# An antibody Fv against UPF0235 protein ZRA01_07530

An aspartate stood out at this site, on a short loop between two strands near the N-terminus of the target, UPF0235 protein ZRA01_07530 from Betaproteobacteria. Every structure and binding outcome described here was predicted by computation, and none was measured.

Target sequence: MSWYAQAADGSLILTLHIQPGARKTEIAGLHGGALKIRLAAPPVDGKANAALLGFLAKTCGVSKSAVELISGDSSRAKRVRLRGADLDRVAGLAGD

Starting Fv: VH: EVTLKESGPALVKPTQTLTLTCTFSGFSLSEEWMFTGWIRQPPGKALEWLANILWNDEKFYNPSLKNRLTISKDTSKNQVVLTMTNMDPVDTATYYCARVTDRGHDVWGQGTMVTVSS VL: DIQMTQSPSSLSASVGDRVTITCLASEDKPFVVAWYQQKPGKAPKLLIYANDILHSGVPSRFSGSGSGTDYTLTISSLQPEDFATYYCQQNNNRTITFGGGTKVEIK

The predicted pose of the binder on its target:
């Protein structure tokens, strides 16, 4: 099962597993059909989500306005929409 | 309020080219992330996707029909045009246009029935 | 081409029944799945998008689930107005495929 999919409008929908409170923000591979991201942000409303969206924008080479949380506002299991991201770049985020 | 309306011939002869126009109101085709797609449905049968055209003029076609389809837009008229060549009686269907977003096809036209017969 | 095999092709159920409709994808690829309701003589109406997100204005008795190859639409308590044909739809790499449809008849 893949952690990303391309929607009808060409945007990418990411399925993520978020571990807040880490020392360093980093992609930590796959976890149960999701991309695991350790997030150097406290598990405080808004701060973790803002840090996540900023990290994804930078990592995927898009503006912050191109990144939207579409589900999981208060959950570690999150769905995020990316507009304008390169498919190959996103697909490679899982590493190795 | 966003609305879409299909227009074109109700009857086409075999081998002829079908041209359908989708006219929009309530939004502009020049707006980013506003797309249009075409879907058809033969009587009593399933929906079949035909083509999408994106705001940046990128075009995507059903692979099985790609050689017969052309989609284009005219942003000044708020219109999208579908052309399908070499029509055959099996192409008899209701043809819909719809707005496409990350949510799929969220606003549909009423559809226009096209009959292909000699 | 990716096929979406929808089952059952038709069913009959009573008001209040739980109804489950399944779509199986021919490949295990990243999909964004949507579900549509179509009443006779009308254009389809979007119910569920992004596998499990309810479209605005759709009653909460509708829900979507699934990943990989298996996707499901559930109606938790069937109502008389739910008589319709239901379609799944996948998107992968901007190519779109609809399932064959499931006709739901209410007795």
């Amino acid at each position: 099962m893949s952690w990303y999919a391309q929607a009808a409008d060409g945007s990418l929908i990411l399925t993520l597993h978020i571990q807040p409170g880490a020392r360093k923000t980093e992609i930590a591979g796959l976890h149960g059909g999701a991309l695991k991201i350790r997030l150097a942000a406290p598990p405080v409303d808004g701060k973790a989500n803002a840090a996540l969206l900023g990290f994804l924008a930078k990592t995927c080479g898009v503006s912050k306005s191109a990144v939207e949380l579409i589900s999981g506002d208060s959950s570690r299991a999150k769905r995020v929409r990316l507009r304008g991201a390169d498919l190959d770049r996103v697909a490679g985020l899982a590493g190795d | 309020e966003v609305t879409l309306k299909e227009s074109g011939p109700a009857l086409v002869k075999p081998t002829q080219t079908l041209t359908l126009t989708c006219t929009f109101s309530g939004f502009s085709l020049s707006e980013e992330w506003m797309f249009t797609g075409w879907i058809r449905q033969p009587p009593g049968k399933a929906l079949e996707w035909l083509a999408n055209i994106l705001w940046n003029d990128e075009k995507f076609y059903n692979p099985s029909l790609k050689n017969r389809l052309t989609i284009s837009k005219d942003t000044s008229k708020n219109q999208v045009v579908l052309t399908m060549t070499n029509m055959d009686p099996v192409d008899t269907a209701t043809y819909y246009c719809a707005r496409v977003t990350d949510r799929g096809h969220d606003v549909w036209g009423q559809g226009t029935m096209v009959t292909v017969s000699s | 081409d990716i096929q979406m095999t929808q089952s059952p092709s038709s069913l009959s159920a009573s008001v209040g029944d739980r109804v489950t409709i399944t779509c199986l994808a021919s490949e295990d690829k990243p999909f964004v799945v949507a579900w549509y309701q179509q009443k006779p003589g009308k254009a389809p109406k979007l119910l569920i998008y992004a596998n499990d997100i309810l479209h605005s204005g759709v009653p909460s008795r509708f829900s979507g689930s699934g990943s990989g190859t298996d996707y499901t639409l559930t109606i938790s308590s069937l109502q008389p107005e739910d008589f319709a044909t239901y379609y799944c739809q996948q998107n992968n790499n901007r190519t779109i495929t609809f399932g064959g449809g499931t006709k739901v008849e209410i007795k």

Numbering runs sequentially along each chain. Binder residues are marked VH or VL, and all others belong to the target.

In the starting model that aspartate, D9, was surrounded by VH W33, VH F35 and VH D102, the last of which also formed a salt bridge with R81. Light-chain loops lay along the target from A5 to G10. At a second patch, VL D52 paired with R79 and VL I53 rested against I70. Each step was compared with the parent sequence, meaning the best design up to that point.

## The N-terminal strand and its loop

Step 1 tested VL N93V against the parent sequence, and its predicted binding was judged better. The asparagine in CDR-L3 had only grazed target Q6. Valine packed against Q6 and G10, and its backbone formed a hydrogen bond with the backbone of A7. VL N91 lost contact with A7 and VL R94 with G10, but the closer main-chain pairing apparently outweighed those losses. The edit was carried forward.

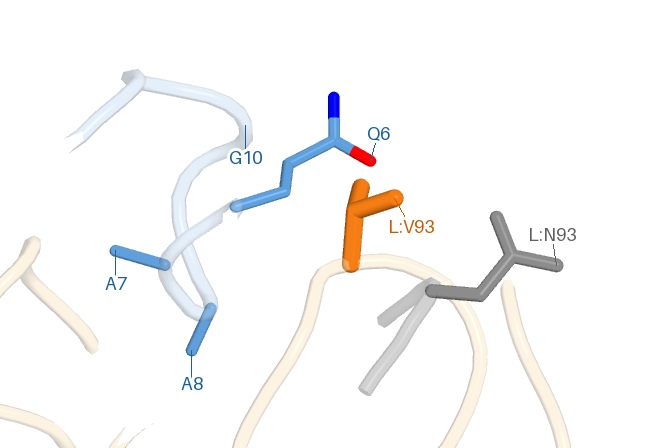
VL N93V beside target Q6, A7, A8 and G10, with the old binder laid onto the new pose, the old side chain gray, the new one orange and target residues blue. The close-ups each come from a single predicted structure, whose polar contacts are dashed; the text follows the consensus of the predictions, so the two can differ.

In step 2, VL F31W was predicted to be strongly detrimental to binding. This CDR-L1 phenylalanine had made only marginal contact with target A5, and the tryptophan variant could not be placed reliably on the target. The larger ring may have disturbed the loop, although no dependable contacts were available to show it. The parent kept its phenylalanine.

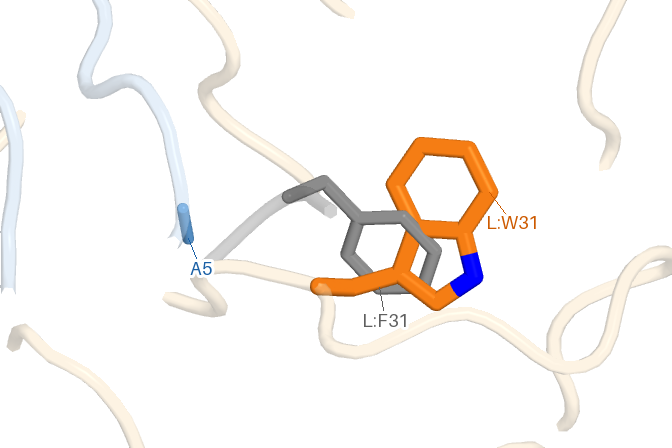
VL F31W near target A5, with the variant laid onto the earlier design's pose.

The computed affinity for step 3, VH W33Y, showed a steep decline from the parent sequence. The CDR-H1 tryptophan had spanned two segments of the target, touching D9 and S11 on one and R83 and G84 on the other. With tyrosine, no trustworthy complex emerged. Aromatic character alone seemed insufficient, perhaps because a single ring covers less surface than an indole. The edit was dropped.

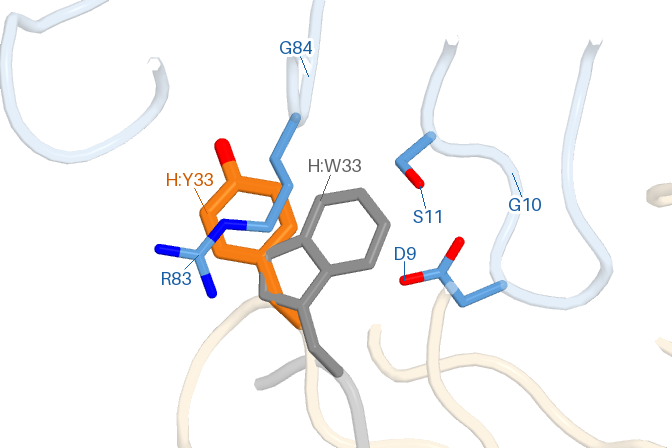
VH W33Y with target D9, G10, S11, R83 and G84.

Per the model, VH W33G in step 4 moved binding sharply downward. Glycine removed the entire side chain that had lain between the D9 and R83 loops, and the binding arrangement became uncertain. Together with the tyrosine result, this suggested that the broad indole surface was an anchor. Tryptophan stayed.

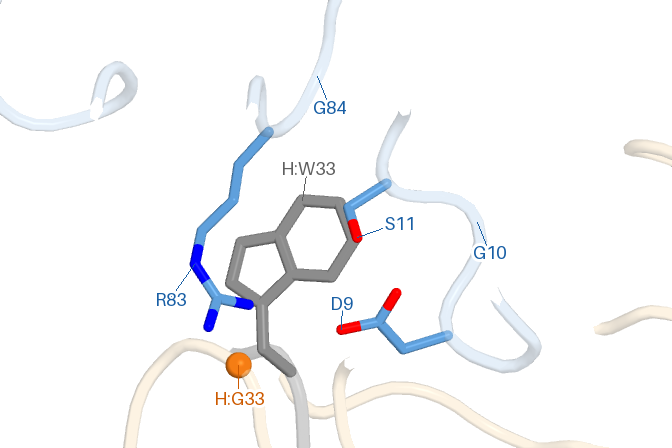
VH W33G amid target D9, G10, S11, R83 and G84.

The VL P30I variant of step 5 was judged far worse than the parent sequence in predicted binding. Proline had rested on target Y4 and A5 while its backbone hydrogen-bonded to that of Q6. Isoleucine left the complex without a convincing pose. Because the proline ring restricts the main chain, it may have held CDR-L1 in a shape suited to the target strand. The edit was not kept.

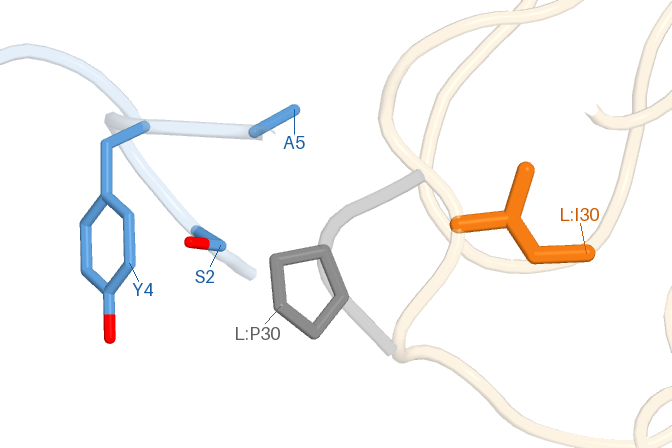
VL P30I near target S2, Y4 and A5, with the variant superposed on the earlier pose.

## Around target A8, and CDR-H2

As far as modelled binding went, VL I96H in step 6 was highly beneficial. Isoleucine had scarcely reached target A8, whereas histidine packed against it. Elsewhere, VL N92 gained contact with Q6, VL V93 added a backbone hydrogen bond to Q6, and the framework residue VL S67 met M1. The flat imidazole plausibly fitted the small alanine better and let CDR-L3 settle along the strand. The edit joined VL N93V in the parent sequence.

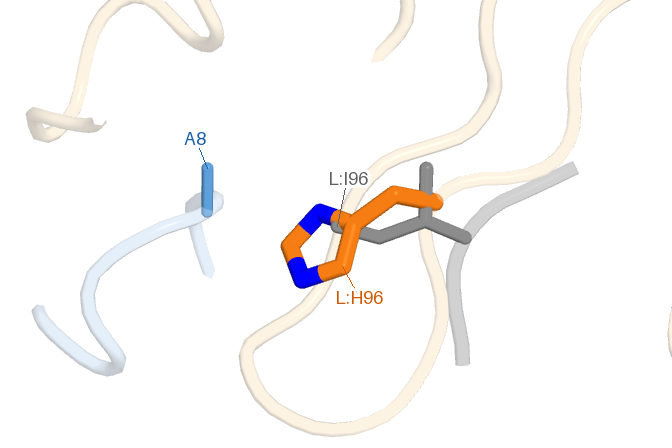
VL I96H next to target A8.

For step 7, VH T101W, the expected affinity fell far below that of the parent sequence. The CDR-H3 threonine had sat just within reach of target A8 and D9, and with tryptophan the Fv had no well-defined position. Light contact evidently did not mean spare room, and the indole may have crowded the target loop or CDR-H3 itself. Threonine was retained.

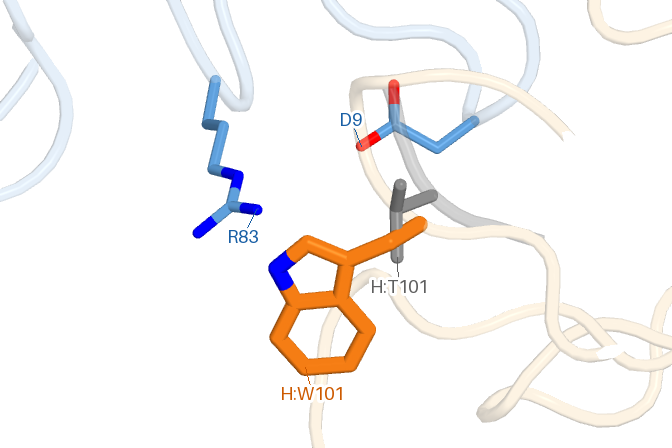
VH T101W with target D9 and R83, the variant laid onto the earlier pose.

In step 8, VH G104V sent modelled binding a long way downward. The glycine, also in CDR-H3, had only brushed target A8, and the valine variant gave no reliable complex. Glycine fits tight spaces and adopts backbone angles that are costly for other residues, and either property could have mattered here. The parent was unchanged.

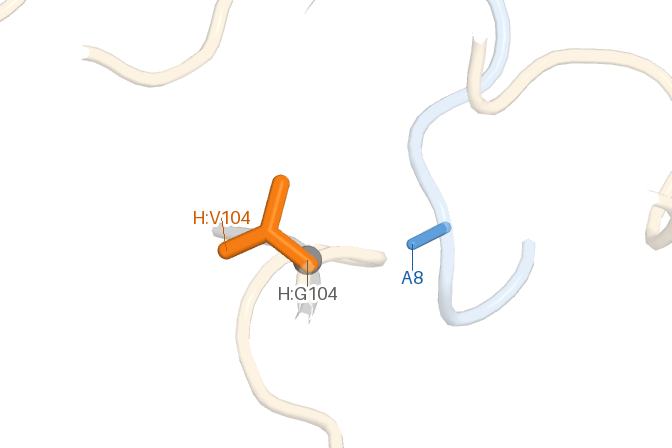
VH G104V beside target A8, with the variant overlaid on the earlier pose.

Step 9 compared VH G104L with the parent sequence, and its computed binding was judged much worse. In place of glycine's faint contact with target A8, there was again no credible pose. Leucine branches farther from the backbone than valine does, so the trouble seemed to go beyond branching at the β-carbon. Glycine was kept.

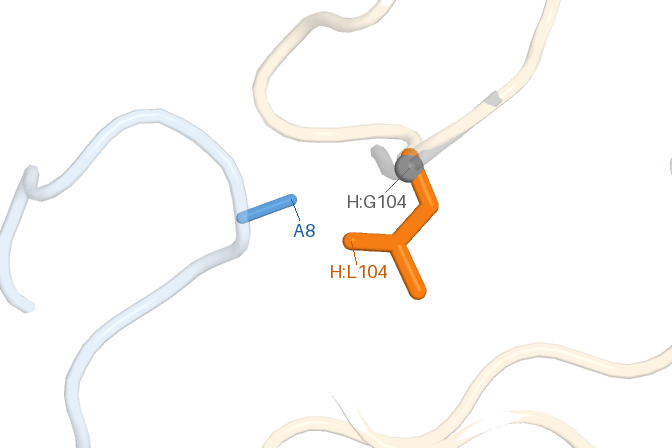
VH G104L beside target A8, with the variant overlaid on the earlier pose.

VH L54N, in step 10, was predicted to be beneficial for binding. Neither leucine nor asparagine at this CDR-H2 position made a persistent contact with the target, so the contacts did not explain the gain. An indirect effect on loop shape was possible. The edit was carried forward alongside VL N93V and VL I96H.

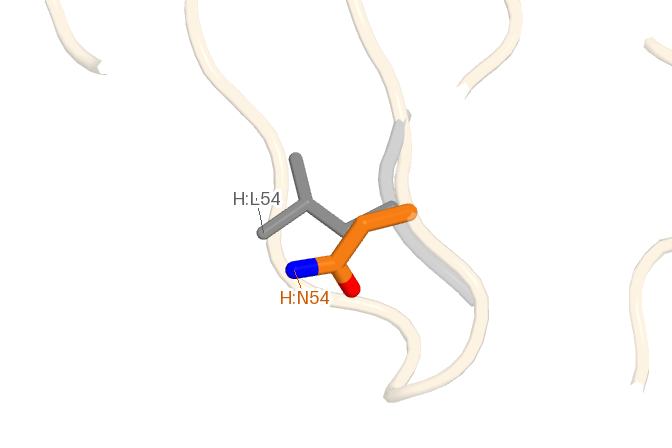
VH L54N, with no target residue close enough to be drawn.

## CDR-L2 and the strands bearing I70 and R79

The affinity prediction for step 11, VL D52M, was a large decline from the parent sequence. Aspartate had formed a salt bridge with target R79, and methionine could only lie against the arginine. The backbone hydrogen bonds from VH D102 to D9 and from VL P30 to Q6 also disappeared, as did the contact of VH W33 with S11. New packing of VL P30 on S2 and VL V32 on A5 did not compensate. The charge pair probably helped to position the whole Fv, and aspartate stayed.

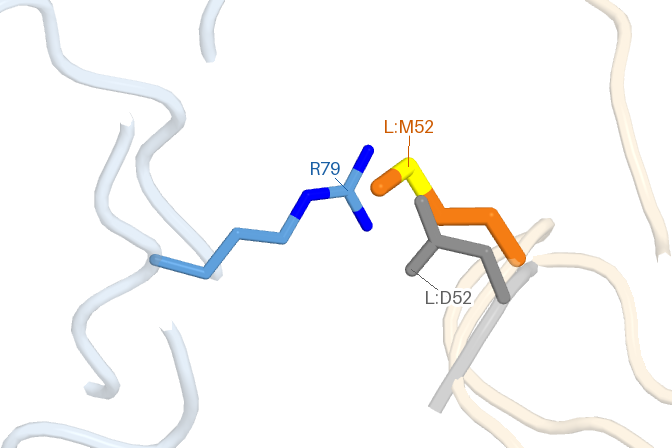
VL D52M with target R79.

According to the model, VL I53T in step 12 moved binding steeply downward. Isoleucine had packed against target I70 and S71. Threonine lost both and only skimmed R79, while VH W33 parted from S11. Threonine is branched like isoleucine but is shorter and more polar, and it likely could not cover the hydrophobic surface of I70. The edit was set aside.

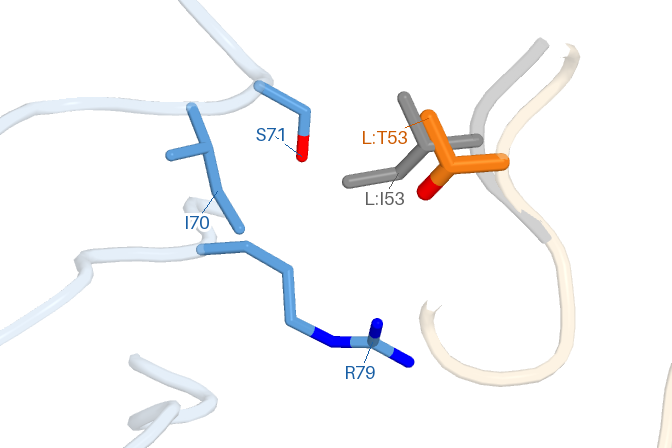
VL I53T with target I70, S71 and R79.

The VL I53Y variant of step 13 was judged worse than the parent sequence in modelled binding. Tyrosine preserved the packing on target I70 and S71, reached R79, and hydrogen-bonded to both S71 and R79. However, VL A50 lost its backbone hydrogen bond to R79, and VH W33 lost contact with D9 and S11. The bulkier ring seemed to make its local gains at the expense of the fit elsewhere. Isoleucine remained.

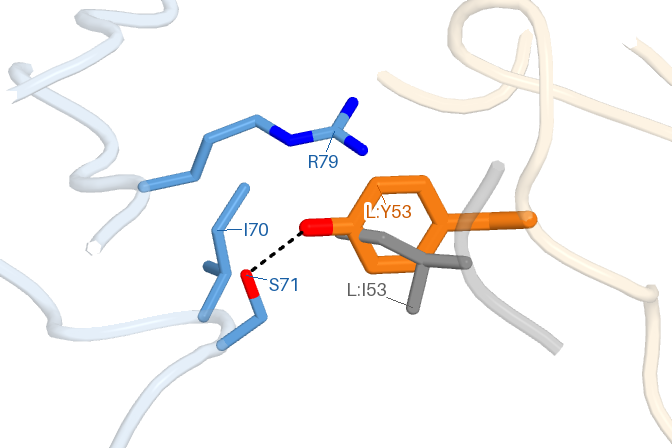
VL I53Y with target I70, S71 and R79.

## The loop bearing target D9

In step 14, VH W33R was predicted to be severely detrimental to binding. The tryptophan's contacts with target D9, S11, R83 and G84 gave way to a complex too uncertain to interpret. Arginine could in principle pair with D9, but it would also bring positive charge near R83. Like tyrosine and glycine, it lacked the wide fused ring, which was the simplest explanation for all three results. The edit was rejected.

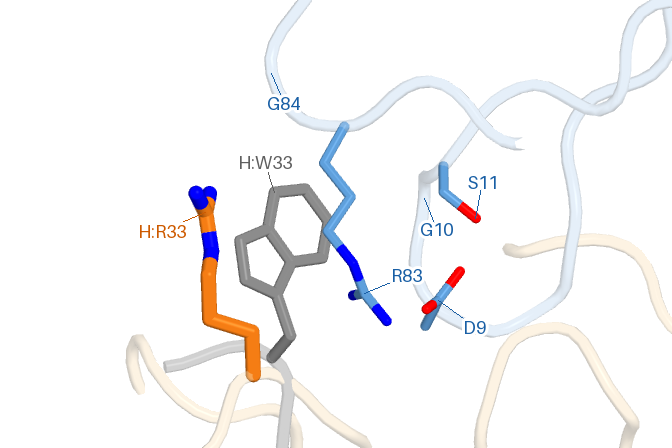
VH W33R among target D9, G10, S11, R83 and G84.

The computed affinity after step 15, VH V100W, dropped far below that of the parent sequence. Valine had made only glancing contact with target A8, and the tryptophan variant found no dependable placement. As at VH T101 and VH G104, enlarging a CDR-H3 residue beside the target loop may have left that loop too little space. Valine was kept.

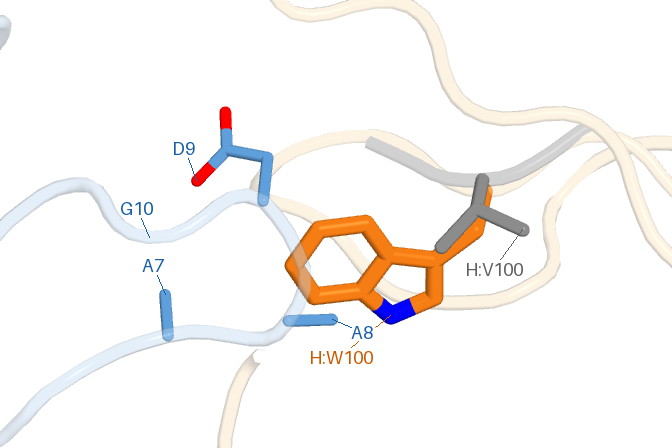
VH V100W near target A7, A8, D9 and G10, with the variant laid onto the earlier pose.

Per the model, VL V93Q in step 16 moved binding neither clearly up nor down. Glutamine retained the backbone hydrogen bonds with target Q6 and A7 and the contact with G10, but lacked valine's packing on Q6 and D9. This suggested that main-chain pairing mattered more here than a hydrophobic side chain. The contacts did not reveal why the original asparagine, seen only in the starting background, had not paired in the same way. The parent kept valine.

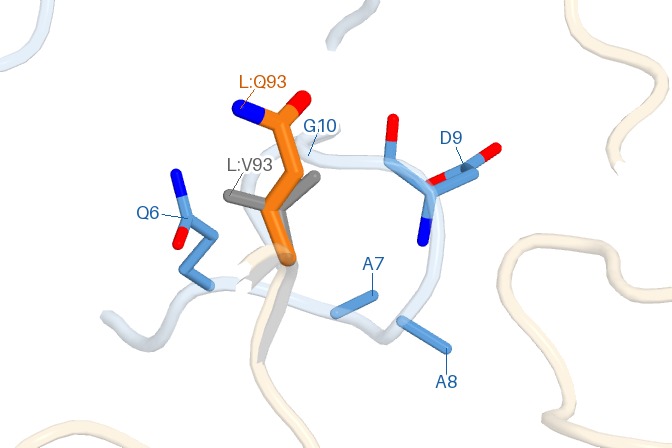
VL V93Q alongside target Q6, A7, A8, D9 and G10.

## The whole interface

The best design of the series combined VL N93V, VL I96H and VH L54N, and its predicted binding was far better than that of the starting Fv. Its interface was modelled with confidence.

Final Fv: VH: EVTLKESGPALVKPTQTLTLTCTFSGFSLSEEWMFTGWIRQPPGKALEWLANINWNDEKFYNPSLKNRLTISKDTSKNQVVLTMTNMDPVDTATYYCARVTDRGHDVWGQGTMVTVSS VL: DIQMTQSPSSLSASVGDRVTITCLASEDKPFVVAWYQQKPGKAPKLLIYANDILHSGVPSRFSGSGSGTDYTLTISSLQPEDFATYYCQQNNVRTHTFGGGTKVEIK

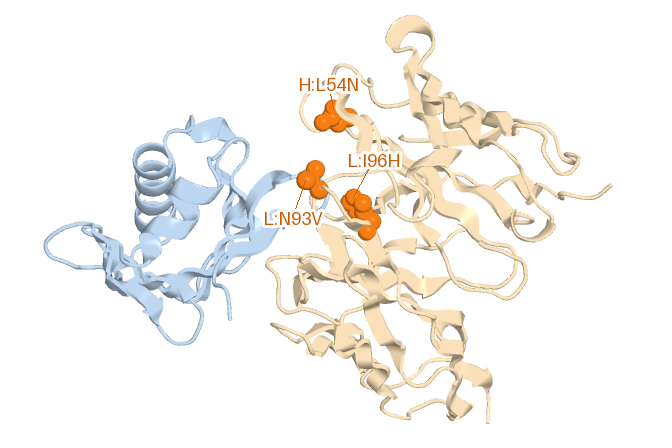
The whole final complex, with the target pale blue, the binder pale orange and the side chains that differ from the start as orange spheres.

The predictions favored a binder that followed the target's N-terminal strand backbone to backbone, with VL P30 paired to Q6 and valine or glutamine at VL 93 paired to A7. At the adjoining loop they favored histidine at VL 96 against A8, and tryptophan at VH 33 bridging D9 and S11 to R83 and G84. VH F35 and VH D102 also met D9, the latter despite their like charges and while pairing with R81, but neither was varied.

On the second patch, the preferred residues were a negatively charged aspartate at VL 52 for R79 and a medium-sized aliphatic isoleucine at VL 53 for I70 and S71. Away from direct contact, asparagine was favored over leucine at VH 54.

The predictions argued against replacing the VH 33 tryptophan or the VL 30 proline, removing the charge at VL 52, or putting a small polar or large aromatic residue at VL 53. They also disfavored added bulk at VL F31, VH V100, VH T101 and VH G104, even though those residues hardly met the target.